Target, a VOC family protein from Leclercia: MSLTTGVHHIGLAVSKLEESAGFFTKLLGWEEVKQREDYPAIFVRDGAIMITLWKTQTEEPVNFDRKKNVGLHHLALRVKTKAALFEILEVLKANNIEIEFEPALIREGPSMHMMCYDPSGIRIEFHYSE

Starting design, a 68-residue minibinder: GEELARELREALRRFARVLGEERAQQILAGYLKFYEAEKGNEAAQDQLTREMIEVLRRLIARKEAAQQ

This is the structural model for those sequences.
């Protein structure tokens, strides 16, 4: 029996705070639940988890780089249906979000996923599995 | 069944008028790949088709609302 029961929240350092918050709220339908003016930071949630977005503290932040930086390789968000991947794809394209790859089967399926980058360059996956 | 296929074709035609033929063809191609991955599982194929119809309708509504 594990000593933990799941992810409570994930904190992300972002270079474009308002745009990254909008990615979750305006494009993915998440709720903004808090702002901190002192950092600054914006907290968002989708009913399953919370993401806390924290503005980088320099004018010249080091970019996300999964190949050089120890830390996050990508963040995977669960979707309810296979068709939701296509809905997300069209919403993201309409808003000029960088798509790494479009909805595809994971190996032979039936699991499916897609990959994109948020406005701050963080690698985001949308994942469907039964 | 045949009723779901007709509904999907109608939703795709509306989608093509509002969001464009090329996007409609891309969504259809993606849908067919996933549909074929469920070959032999009629319930899963039907469920995918129903979900795609709803997605297409929501995307149309979202686009039309943005144009007002």
């Amino acid at each position: 029996m594990s000593l933990t029961t799941g992810v409570h929240h994930i904190g992300l350092a972002v270079s474009k705070l308002e745009e990254s918050a909008g990615f979750f709220t305006k494009l993915l339908g998440w709720e903004e639940v808090k702002q901190r003016e002192d950092y600054p930071a914006i907290f968002v949630r989708d009913g399953a988890i919370m993401i806390t977005l924290w503005k980088t503290q320099t004018e010249e932040p080091v970019n996300f780089d999964r190949k050089k930086n120890v830390g996050l390789h990508h963040l995977a968000l669960r979707v309810k249906t296979k068709a939701a991947l296509f809905e997300i794809l069209e919403v993201l394209k309409a808003n000029n979000i960088e798509i790494e790859f479009e909805p595809a089967l994971i190996r032979e399926g039936p699991s499916m996923h897609m990959m994109c980058y948020d406005p701050s360059g963080i690698r985001i996956e949308f994942h469907y599995s039964e | 069944g045949e009723e779901l296929a007709r509904e999907l074709r109608e939703a795709l035609r509306r989608f093509a008028r509002v969001l464009g033929e090329e996007r409609a063809q891309q969504i259809l191609a993606g849908y067919l790949k996933f549909y074929e991955a469920e070959k032999g599982n009629e319930a899963a194929q039907d469920q995918l088709t129903r979900e795609m119809i709803e997605v297409l309708r929501r995307l149309i509504a979202r686009k039309e609302a943005a144009q007002q």

All structures and binding effects described here came from computation, not from measurement.

## Trial 1: F34W

With F34W, the predicted interface was far worse than that of the starting design. Phe34, in the binder's second helix, had rested against the target's Phe86, Pro103, Ala104, Leu105 and Met112. Tryptophan kept all but Pro103, while the binder's Ala37 and Leu48 lost their contacts with the target's Leu105 and Lys82. The larger ring probably crowded this hydrophobic patch and pushed neighboring residues away.

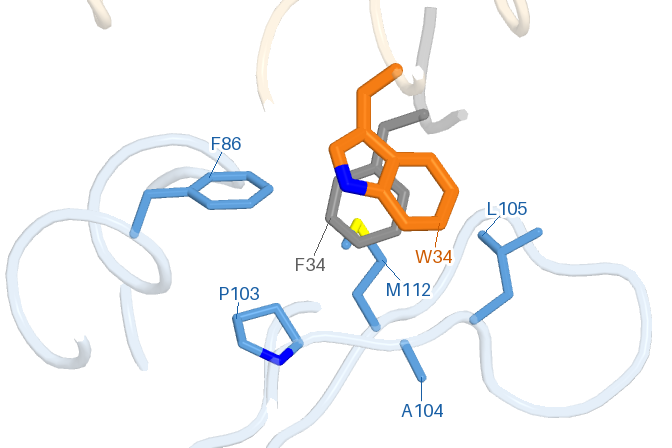
F34W beside the target's Phe86, Pro103, Leu105 and Met112, with the old side chain in gray, the new one in orange and target residues in blue. The close-ups each come from a single predicted structure, whose polar contacts are dashed; the discussion ignores those that don't recur across predictions.

## Trial 2: L48Q

After L48Q, the computed affinity was much lower. Leu48, in the binder's third helix, had packed against the target's Lys82, which glutamine only grazed. The binder's Phe34 also gained a contact with Lys82 and lost those with the target's Pro103 and Ala104. Lysine has a long nonpolar stem, which leucine presumably covered better than a polar amide could.

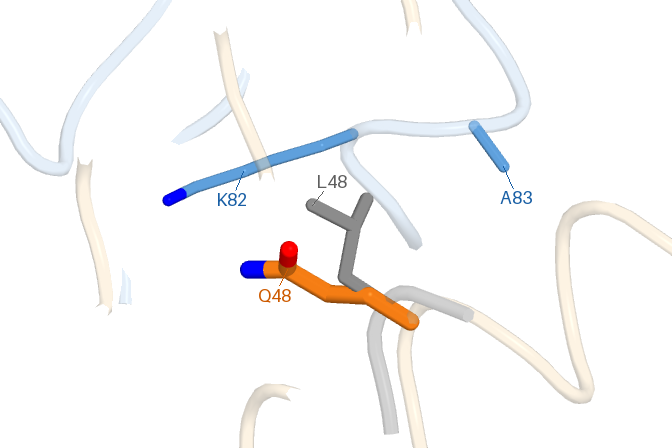
L48Q near the target's Lys82 and Ala83.

## Trial 3: Q26Y

The Q26Y edit was predicted to reduce affinity. Gln26, in the binder's second helix, had only brushed the target's Lys93. Tyrosine reached the target's Leu89 and Glu102 and formed a hydrogen bond with the latter. These gains did not explain the result, although fitting a bulky ring beside a charged group may have cost more than it returned.

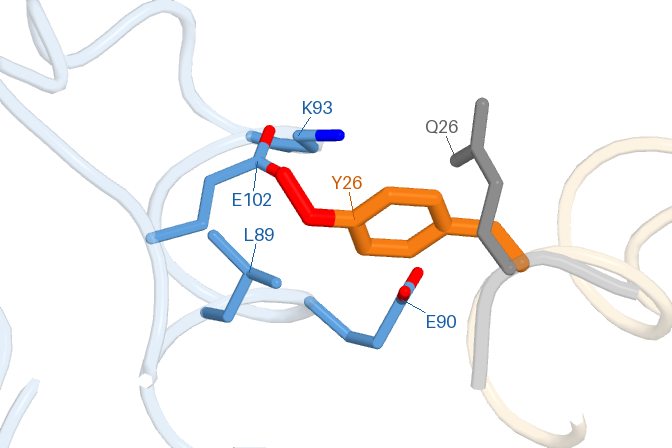
Q26Y with the target's Leu89, Glu90, Lys93 and Glu102.

## Trial 4: E38I

For the E38I variant, the expected strength of binding fell sharply. Glu38, in the binder's second helix, had formed a salt bridge with the target's Lys82 while lying near the like-charged Glu130. Isoleucine removed both interactions and made little contact with the lysine. The attraction apparently mattered more than the repulsion.

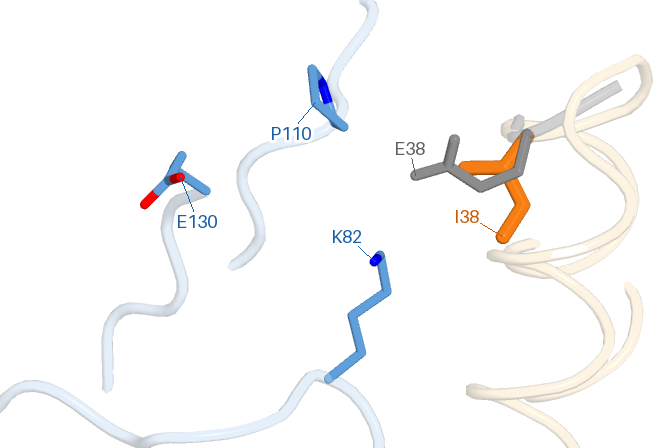
E38I with the target's Lys82, Pro110 and Glu130.

## Trial 5: G30F

Modelled with the target, the G30F variant appeared to be a much weaker binder. Gly30, in the binder's second helix, had made only faint contact with the target's Phe86. Phenylalanine packed against that residue as well as the target's Leu89 and Glu102. Glycine lets a helix approach its partner closely, so the ring may have acted as a wedge despite its added contacts.

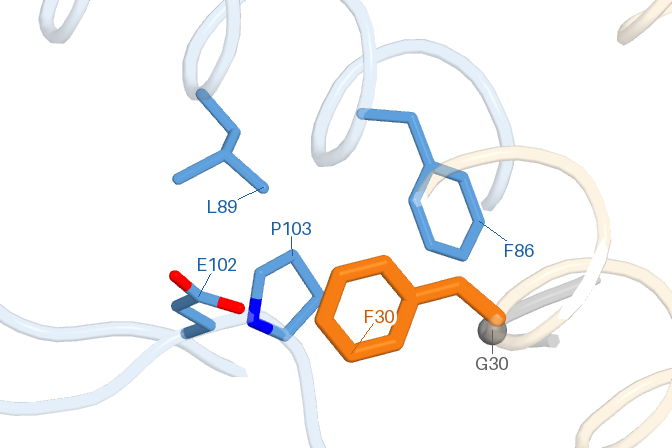
G30F among the target's Phe86, Leu89, Glu102 and Pro103.

## Trial 6: Q26S

With Q26S, the predicted interface was better than that of the starting design. A light contact between the binder's Gln26 and the target's Lys93 gave way to an equally light one between serine and the target's Glu102, which offered little explanation. Taken with the tyrosine result, this suggested that the position suited a small side chain. The variant became the best design so far, and Q26S was carried forward.

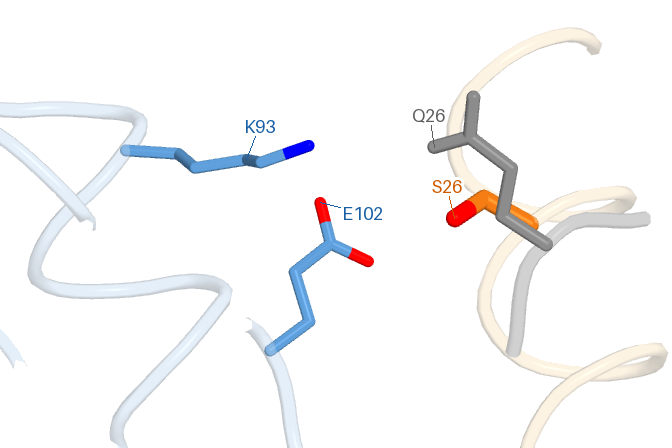
Q26S near the target's Lys93 and Glu102.

## Trial 7: A37N

After A37N, the computed affinity was lower than that of the best design so far. In the binder's second helix, both Ala37 and its replacement lay against the target's Leu105, so the contacts alone did not account for the drop. Asparagine is more polar and less inclined to form a helix, and either property could have counted against it.

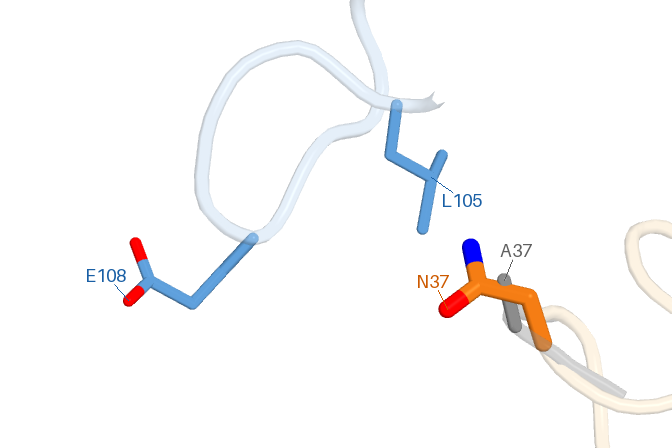
A37N beside the target's Leu105 and Glu108.

## Trial 8: F34Y

The F34Y edit was predicted to reduce affinity greatly. Tyrosine retained Phe34's packing on the target's Phe86, Leu105 and Met112, but replaced that on Pro103 and Ala104 with a hydrogen bond to the Pro103 backbone. The binder's Ala37 came away from Leu105, and its Arg23 from the target's Lys93. As with tryptophan, enlarging this side chain seemed to disturb the surrounding fit.

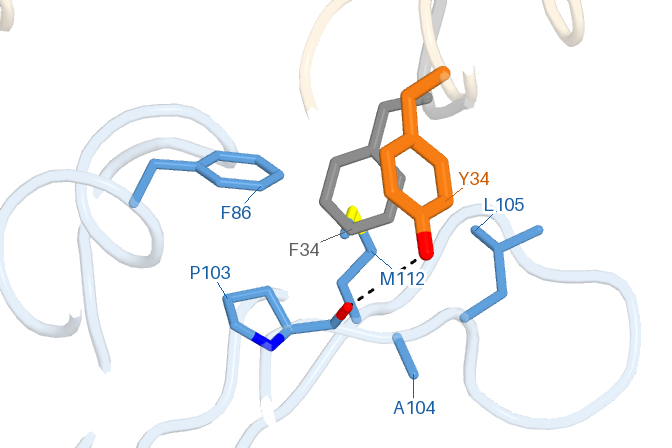
F34Y with the target's Phe86, Pro103, Ala104, Leu105 and Met112.

## Trial 9: R23L

For the R23L variant, the expected strength of binding stayed about the same. Arg23, in the binder's second helix, had formed a salt bridge with the target's Glu90 and lain against the like-charged Lys93. Leucine packed on the target's Leu89 and Glu90 instead. The binder's Leu19 and Phe34 gained contacts with the target's Glu90 and Leu85, while its Arg62 left the target's Val91. New packing and relief from repulsion may have offset the lost salt bridge. The edit was not kept.

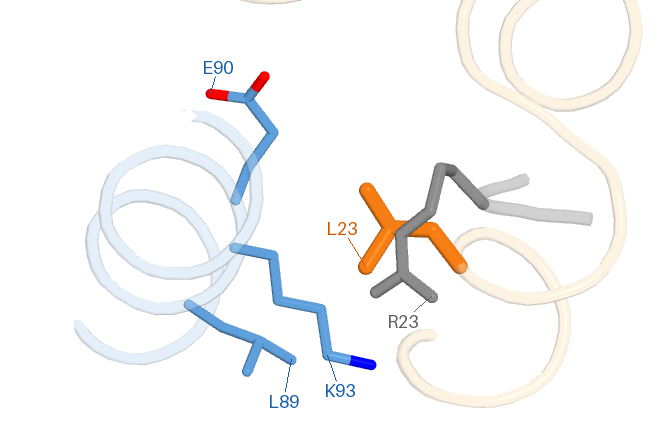
R23L facing the target's Leu89, Glu90 and Lys93.

## Trial 10: R23F

In the modelled complex, the R23F variant looked like a much weaker binder. Phenylalanine gave up arginine's salt bridge and packed on the target's Leu89, Glu90 and Lys93. The changes seen elsewhere with leucine recurred, and the binder's Ser26 gained a hydrogen bond to the target's Glu102. Such similar contacts left the difference unexplained, though a rigid ring may have fitted less comfortably.

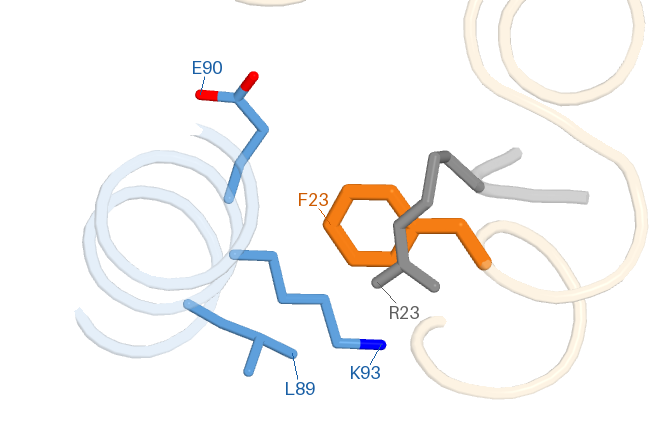
R23F beside the target's Leu89, Glu90 and Lys93.

## Trial 11: E51Q

With E51Q, the predicted interface was far worse than that of the best design so far. Glutamine, in the binder's third helix, kept Glu51's contact with the target's Thr81, although the binder's Ala37 lost the target's Leu105. The two side chains are nearly identical in shape, which pointed to charge. Thr81 leads into a target helix, and the partial positive charge at the start of a helix may have favored glutamate.

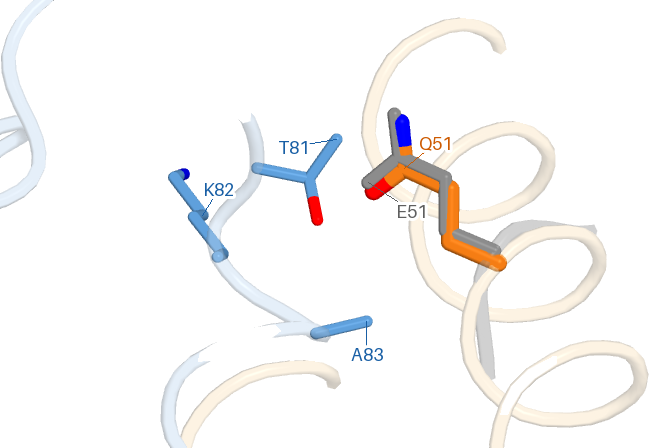
E51Q near the target's Thr81, Lys82 and Ala83.

## Trial 12: R23V

After R23V, the computed affinity was much lower. Valine scarcely reached the target's Glu90 and lost both Arg23's salt bridge to it and the contact with the target's Lys93. The binder's Ala37 also parted from the target's Leu105. Unlike leucine, valine was probably too short to compensate with packing.

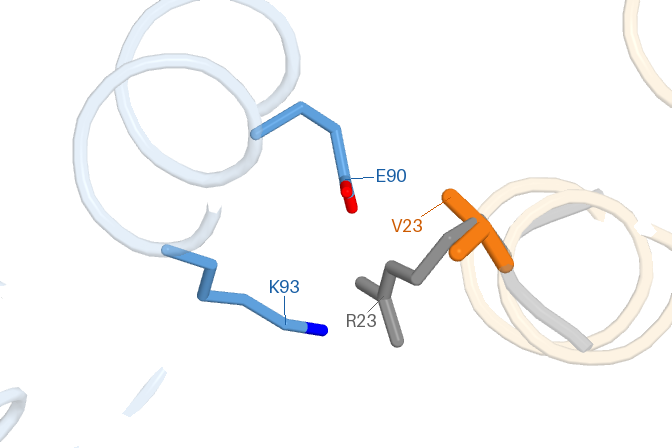
R23V opposite the target's Glu90 and Lys93.

## Trial 13: E51F

The E51F edit was predicted to be strongly affinity-reducing. The binder's Glu51 had rested on the target's Thr81, but the variant could not be placed reliably on the target, so its contacts were uncertain. Phenylalanine added bulk and, like glutamine, removed the negative charge, consistent with a preference for an acid here.

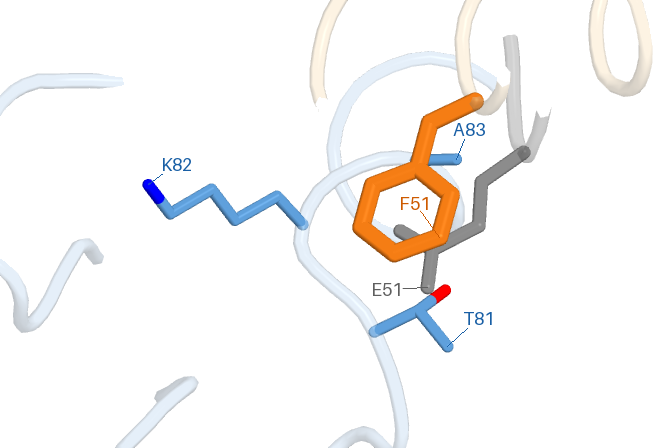
E51F with the target's Thr81, Lys82 and Ala83.

## Trial 14: R58Y

For the R58Y variant, the expected strength of binding dropped steeply. Arg58, in the binder's third helix, had formed a salt bridge with the target's Glu87. No trustworthy bound arrangement emerged with tyrosine. The loss of the charge pair was a plausible cause, since a neutral ring cannot reproduce it.

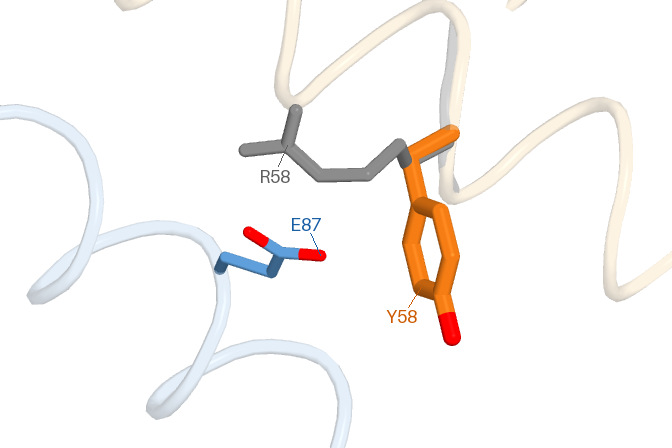
R58Y near the target's Glu87, with the variant laid onto the earlier design's pose.

## Trial 15: M52R

Modelling suggested that the M52R variant was a far weaker binder. Met52, in the binder's third helix, had nestled against the target's Ala83 and Phe86. With arginine, the binder's position on the target was uncertain. Burying a charge against these nonpolar residues would be costly, and the target's nearby Lys82 might have added repulsion.

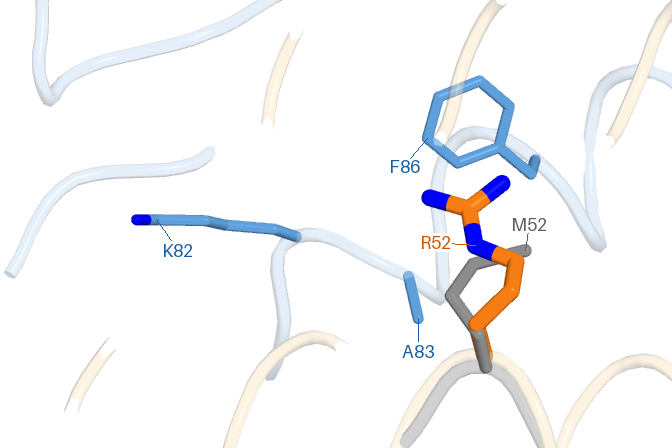
M52R by the target's Lys82, Ala83 and Phe86, with the variant superimposed on the earlier design's pose.

## Trial 16: F34V

With F34V, the predicted interface was better than that of the best design so far. Valine kept Phe34's contacts with the target's Phe86 and Met112 but gave up Pro103, Ala104 and Leu105, and the binder's Ala37 also left Leu105. Since both larger rings had fared badly, a compact hydrophobic side chain may have let the helix settle more comfortably. F34V was carried forward, making Q26S+F34V the best design so far.

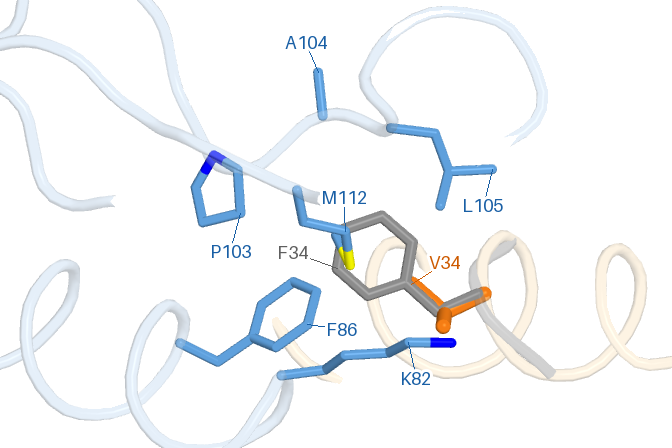
F34V with the target's Lys82, Phe86, Pro103, Ala104, Leu105 and Met112.

## Trial 17: R62M

After R62M, the computed affinity was lower. In the best design so far, Arg62 in the binder's third helix packed on the target's Val91 and formed a hydrogen bond with the backbone of the target's Lys26. Methionine could not donate that bond and only skimmed Val91. Arginine's reach and polar tip both seemed useful here.

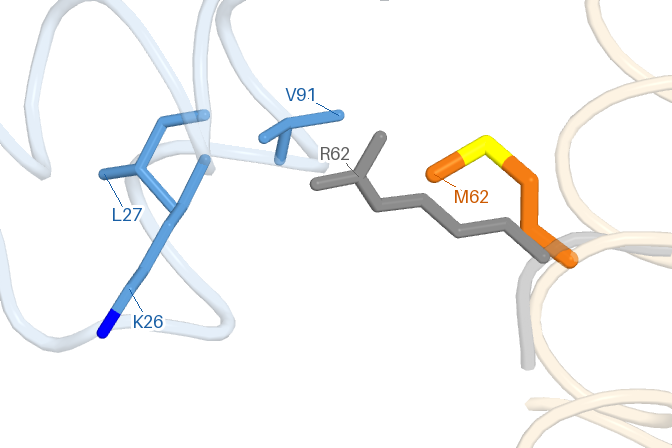
R62M near the target's Lys26, Leu27 and Val91.

## Trial 18: I27V

The I27V edit was predicted to cause a large loss of affinity. Ile27, in the binder's second helix, had packed on the target's Phe86, whereas valine lay against the target's Glu90. The binder's Phe15 lost its contact with Glu90, and its Arg23 gained a hydrogen bond to that residue's backbone and moved away from the target's Lys93. Removing one methyl group apparently sacrificed valuable packing on Phe86 and shifted the neighbors.

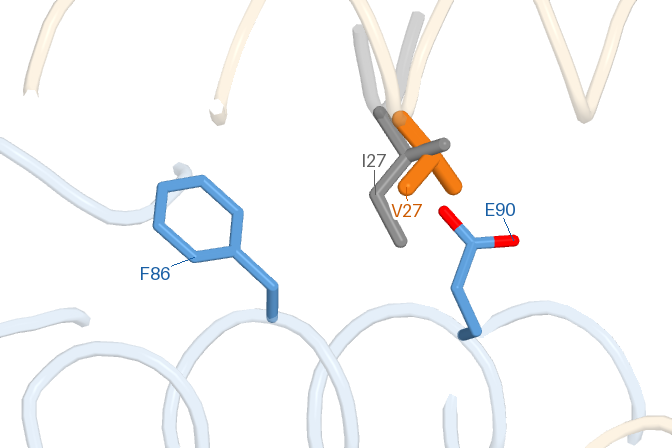
I27V beside the target's Phe86 and Glu90.

## The resulting design

The best design overall carried Q26S+F34V. It was predicted to bind far better than the starting design, and its interface was modelled with confidence.

Final sequence: GEELARELREALRRFARVLGEERAQSILAGYLKVYEAEKGNEAAQDQLTREMIEVLRRLIARKEAAQQ

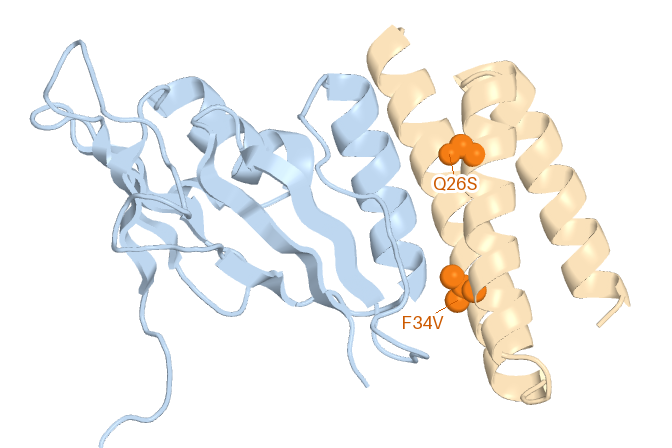
The whole final complex, with the target in pale blue, the binder in pale orange and the side chains that differ from the start as orange spheres.

## What this target favors

The predictions favored a hydrophobic center built around the target's Phe86, which the binder's Ile27, Val34 and Met52 covered, with Val34 also reaching the target's Met112. The binder's Phe15, Val55 and Leu59 added packing along the same target helix, though they were never varied.

Around that center, the predictions favored complementary charges: the binder's Glu38 for the target's Lys82, its Arg58 for the target's Glu87, and its Glu51 beside the target's Thr81. Arginine at binder position 62 suited the target's Val91 and Lys26 backbone. At binder position 23, either arginine or leucine served opposite the target's Glu90, while phenylalanine and valine did poorly.

Elsewhere on the binder, the predictions favored small side chains at 26, 30 and 37, a compact hydrophobic one at 34, and leucine over glutamine at 48. They argued against adding aromatic bulk at 26, 30 or 34, shortening Ile27, putting a positive charge at 52, or removing the charges at 38, 51, 58 and 62. On this surface, a comfortable fit appeared to matter more than additional contacts.